Designing an antibody Fv against a DUF1292 protein

The target is a DUF1292 domain-containing protein from Paenibacillaceae: MNITIRNAQLEQVPEPERGYIGKVELVVEGHAEPYEVTLFTKRGKEWDYSLHFLNEPGKEEEILALETLISEDDDMFDRIIDAVWDFYEANEEQSASE

The starting Fv, numbered sequentially along each chain, is: VH: QVQLQESGPGLVKPSETLSLTCTVSGFSFNLYYYHWVRQAPGKGLEWLGVIFSDGSPKYNTPFTSRLTISVDTSKNQFSLKLSSVTAADTAVYYCARGSRSSPAHWGQGTLVTVSS VL: EIVLTQSPDFQSVTPKEKVTITCRASQSLTYNLHWYQQKPDQSPKLLIKHVSTLASGIPSRFSGSGSGTDFTLTINSLEAEDAATYYCQQGKGGLLTFGQGTKLEIK

Nothing here is measured in a laboratory, so every structure and every effect on binding is a prediction.

Is light Y31E + N32L predicted to make a better binder? No, a far worse one. In the starting CDR-L1, light Y31 rests against target M76 and R79, and light N32 hydrogen-bonds to target D75. The variant cannot be placed reliably, so its contacts are unknown. Plausibly it suffers from losing a ring and a hydrogen-bond donor while adding an acid near an acidic surface.

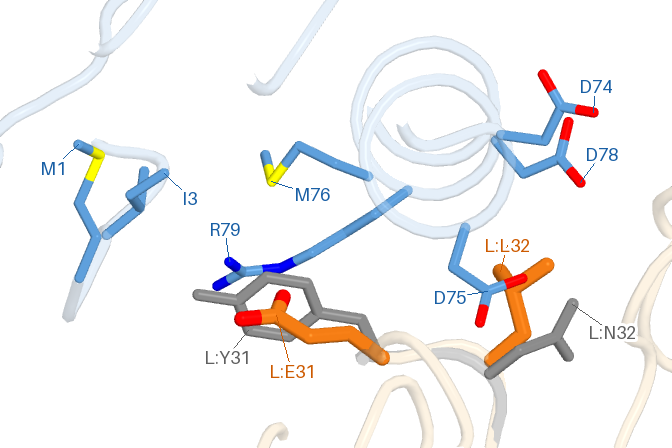
Light Y31E + N32L is overlaid on the earlier pose, with old side chains gray, new ones orange, and target M1, I3, D74, D75, M76, D78 and R79 blue. In every panel, a dashed line is a polar contact in that particular model; the description keeps to bonds found in a majority of the models.

Would you call light K92H a gain, a loss or neutral? A predicted gain. The CDR-L3 lysine only grazes target D75, whereas histidine sits against it and forms a hydrogen bond, so fit may matter more than charge here. Elsewhere, light Y31 gains a hydrogen bond to the backbone of target I3, while heavy S28 and light T30 each lose one. This becomes the working design.

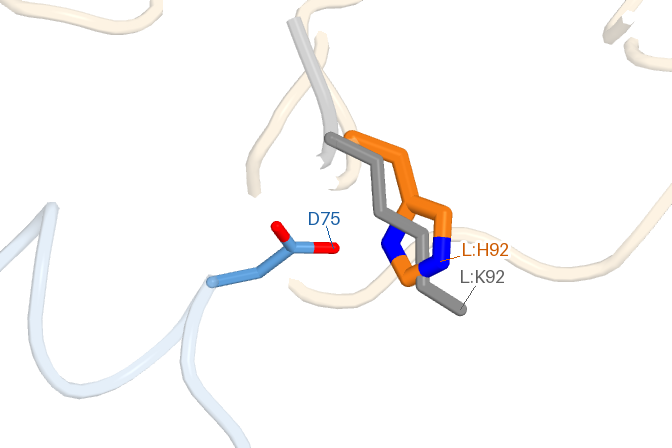
Light K92H is shown with target D75.

How does heavy S56D + S102Y change affinity? It is expected to raise it. At heavy 56 in CDR-H2, a hydrogen bond to target K45 becomes a salt bridge with closer packing. In CDR-H3, heavy Y102 hydrogen-bonds to target D86, where serine had no stable partner. Either change could be responsible, and both are kept.

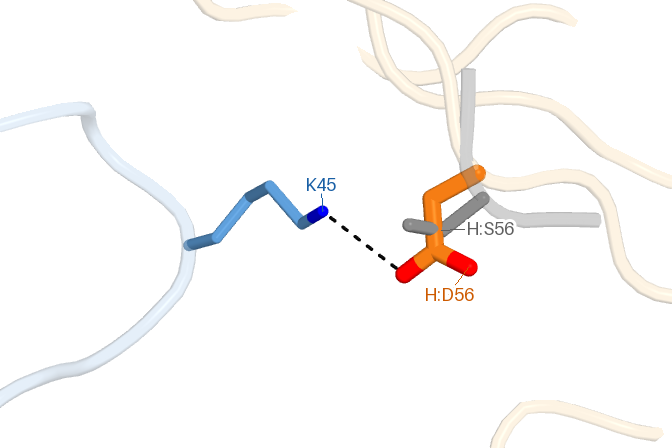
Heavy S56D is shown with target K45.

Will heavy F52S + D56S let the binder engage more strongly? No, much less strongly, by prediction. Heavy F52 lies along the target loop of R43, G44 and K45, but serine reaches only K45. Heavy 56 meanwhile gives up its salt bridge. Together these losses probably loosen CDR-H2's hold on the loop, and neither change is kept.

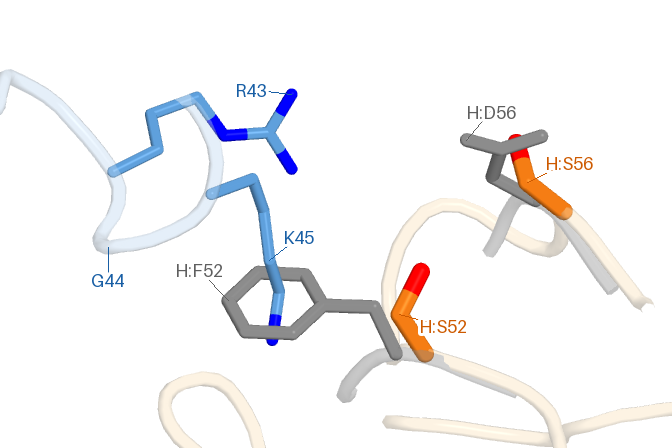
Heavy F52S + D56S is shown with target R43, G44 and K45.

Does heavy Y32W + F52Y match, exceed or fall short of the working design? Its computed binding exceeds it. In CDR-H1, heavy Y32 touches target Y88 and hydrogen-bonds to target E92. The larger tryptophan drops that bond but spreads across W85, Y88 and E89 on the target helix. Heavy Y52 keeps a ring against target K45 and adds hydrogen bonds to the backbone of target R43 and G44, presumably through its hydroxyl. Heavy Y102 loses its bond to target D86. We cannot divide the credit, and both changes join the working design.

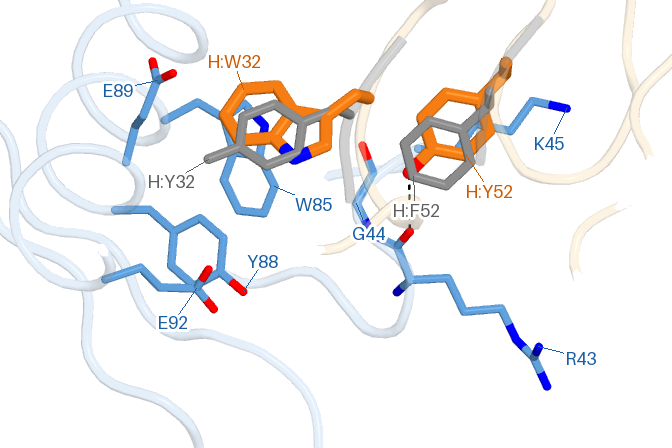
Heavy Y32W + F52Y is shown with target R43, G44, K45, W85, Y88, E89 and E92.

Is heavy D56N + R100K harmful or helpful? Harmful, the prediction says, so we drop it. Lysine at heavy 100 preserves arginine's salt bridge to target D78, but neutral asparagine at heavy 56 scarcely reaches target K45. The lost charge pair is the likelier cause, though this round does not isolate it.

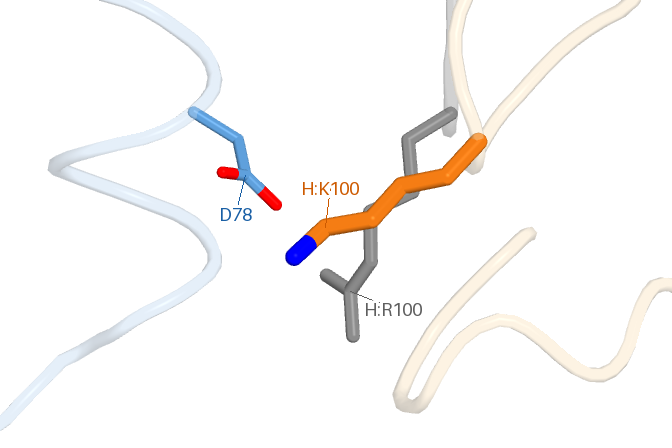
Heavy R100K is shown with target D78.

Should we expect heavy R97D + Y102N to be the better binder? No, it is predicted to be far worse and is discarded. Heavy R97 forms a salt bridge with target E89, while aspartate finds no partner and may be repelled by the acidic helix. Heavy 102 has only faint contacts with target D82 and D86 to lose. Nearby, heavy S99 loses its hydrogen bond to target D82.

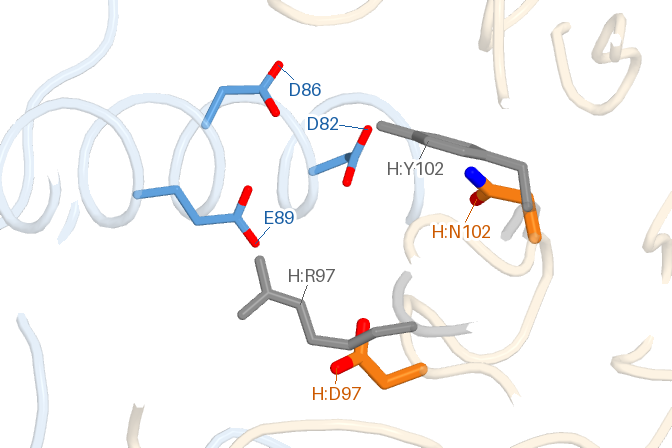
Heavy R97D + Y102N is shown with target D82, D86 and E89.

Is heavy D56S + light H92K a gain, a loss or neutral? A computed loss, so the working design stands. Light K92 now forms a salt bridge with target D75 in place of histidine's hydrogen bond, while heavy 56 trades its salt bridge to target K45 for a hydrogen bond. This fits a preference for an acid at heavy 56, though either reversal could contribute.

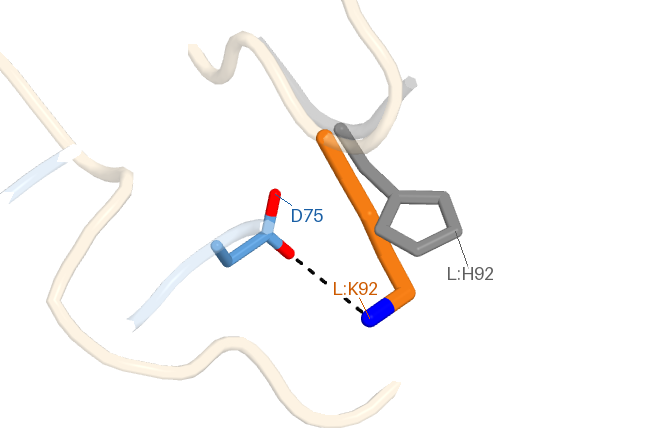
Light H92K is shown with target D75.

What does heavy D54Y + light K49H do to affinity? It is predicted to lower it, and we set it aside. Heavy 54 exchanges a salt bridge with target K45 for contact with target R43. Light 49, in the framework, exchanges a salt bridge with target D86 for a hydrogen bond. The replacements apparently cannot make up for the lost charge pairing.

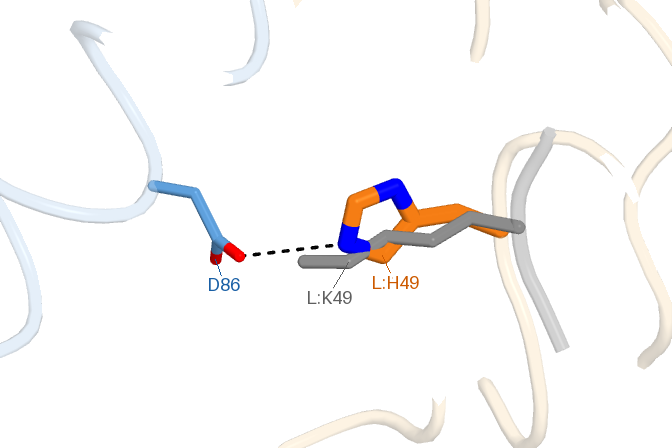
Light K49H is shown with target D86.

Will light A55E + H92K tighten the grip? No, modelled binding is about the same, and neither is adopted. Light 55 makes no lasting contact as either residue, and light K92 again pairs with target D75. That points toward heavy D56S as the trouble two rounds ago. It also suggests that histidine's earlier advantage depends on context, unless light A55E compensates indirectly.

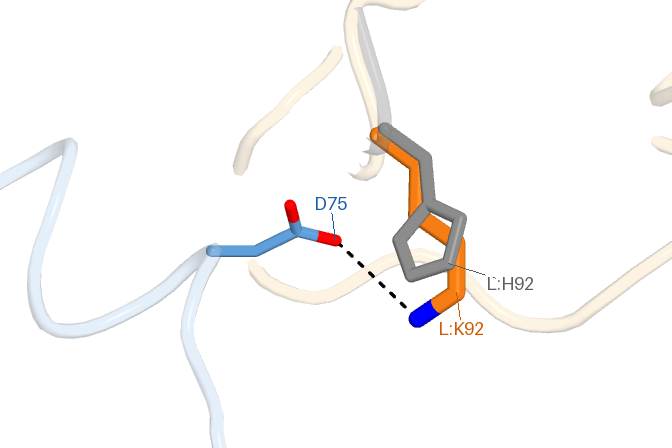
Light H92K is drawn beside target D75.

Does heavy F27M retain, exceed or fall short of the working design's binding? It is predicted to retain it. Phenylalanine lies against target E89 and E92, and methionine against target E92 and E93. Either bulky side chain seems adequate at this end of the helix, and phenylalanine stays.

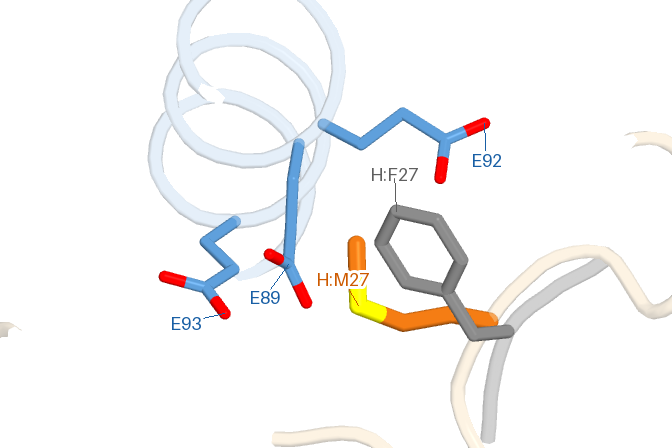
Heavy F27M is shown with target E89, E92 and E93.

Does heavy S28R help or harm? Neither, by prediction, so serine stays. It only brushes target Y88 and E92, whereas arginine rests on target Y88 and hydrogen-bonds to it and to target Y20. The contacts do not explain why this brings no benefit.

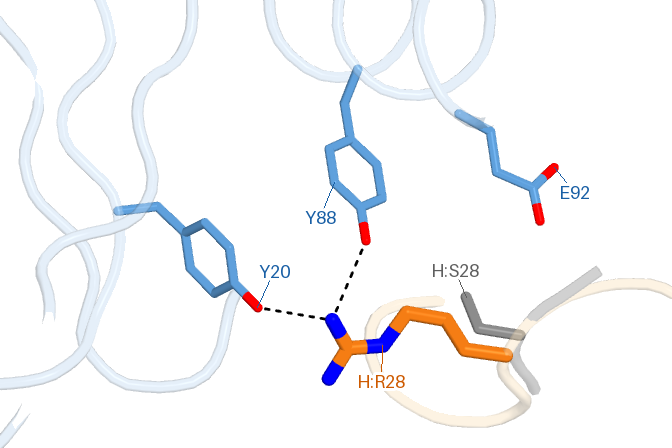
Heavy S28R is shown with target Y20, Y88 and E92.

Is light T30I predicted to bind better? No, comparably, and threonine remains. Isoleucine still touches target D73 but loses the hydrogen bond to it and the contact with target M76. A backbone hydrogen bond to target D75, and light Y31 settling against target I3, may offset this.

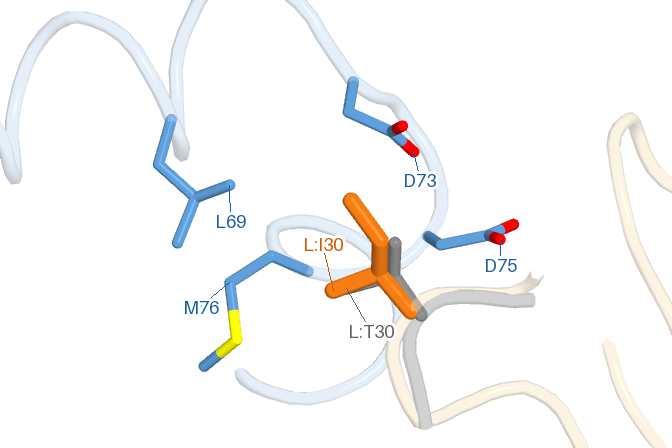
Light T30I is shown with target L69, D73, D75 and M76.

How would you label heavy S99H + S101R: gain, loss or neutral? A predicted loss, so it is not kept. Heavy H99 retains serine's hydrogen bond to target D82 and adds one to target D86. Heavy R101 forms salt bridges with target D75 and D78, where serine made little contact. These additions do not explain the result. Heavy W32 does lose touch with target Y88, so a bulkier CDR-H3 may disturb neighbouring packing.

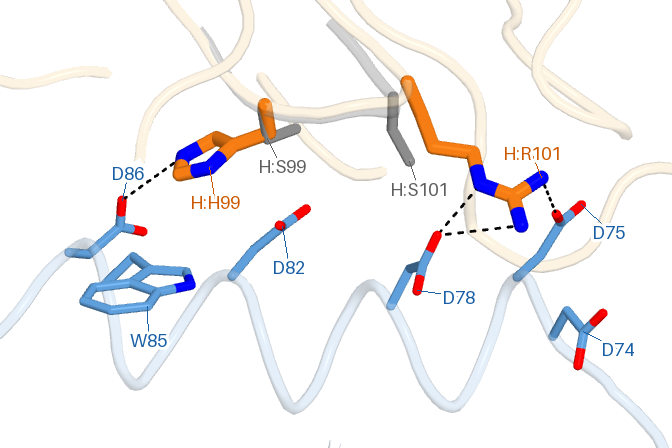
Heavy S99H + S101R is shown with target D74, D75, D78, D82, W85 and D86.

How does heavy S99K + light H50D affect affinity? It is expected to lower it, and is not adopted. Heavy 99 trades its hydrogen bond to target D82 for packing against target D82 and W85 and a salt bridge with target D86. Light H50, in CDR-L2, lies against target R79 and hydrogen-bonds to target D82, whereas aspartate puts a like charge beside that acid. Repulsion is a plausible cause, but so is bulk at heavy 99.

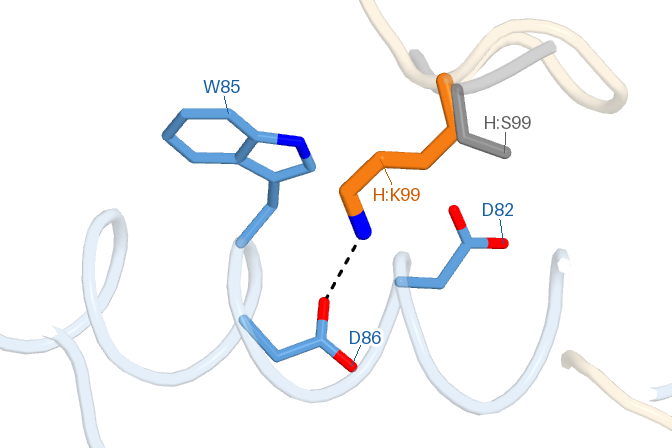
Heavy S99K is shown with target D82, W85 and D86.

The best design, predicted to bind far better than the start, carries heavy Y32W + F52Y + S56D + S102Y and light K92H: VH: QVQLQESGPGLVKPSETLSLTCTVSGFSFNLWYYHWVRQAPGKGLEWLGVIYSDGDPKYNTPFTSRLTISVDTSKNQFSLKLSSVTAADTAVYYCARGSRSYPAHWGQGTLVTVSS VL: EIVLTQSPDFQSVTPKEKVTITCRASQSLTYNLHWYQQKPDQSPKLLIKHVSTLASGIPSRFSGSGSGTDFTLTINSLEAEDAATYYCQQGHGGLLTFGQGTKLEIK

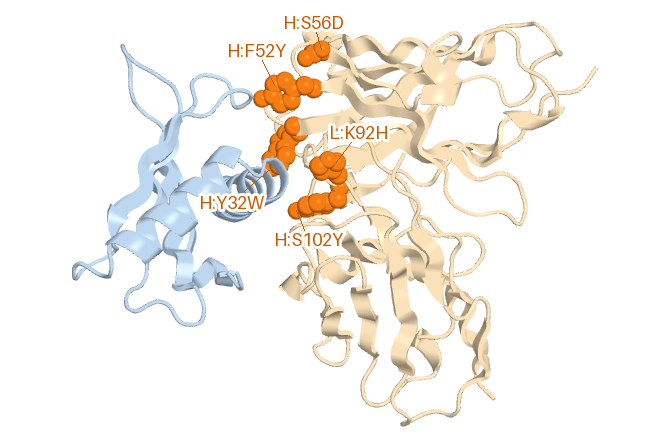
The final complex shows the target in pale blue and the binder in pale orange, with side chains that differ from the start as orange spheres.

So what does this target want? Along its acidic helical face, the predictions favor positive charges at heavy R97, heavy R100 and light K49, facing target E89, D78 and D86 respectively. They also favor hydrogen-bonding partners: heavy S99 and light H50 for target D82, and light N32 and H92 for target D75. The target's basic loop calls for the opposite charge, with heavy D54 and D56 around target K45. Aromatic rings complete the fit, with heavy Y52 on that loop, heavy W32 on target W85 and Y88, and light Y31 on target M76 and R79.

Heavy 27, heavy 28 and light 30 tolerate the alternatives tried. The predictions argue against acids at heavy 97 or light 50, removing the rings or established salt bridges, and enlarging heavy 99 and 101 just to add contacts. These warnings come from paired changes, so the blame at any single position remains an inference.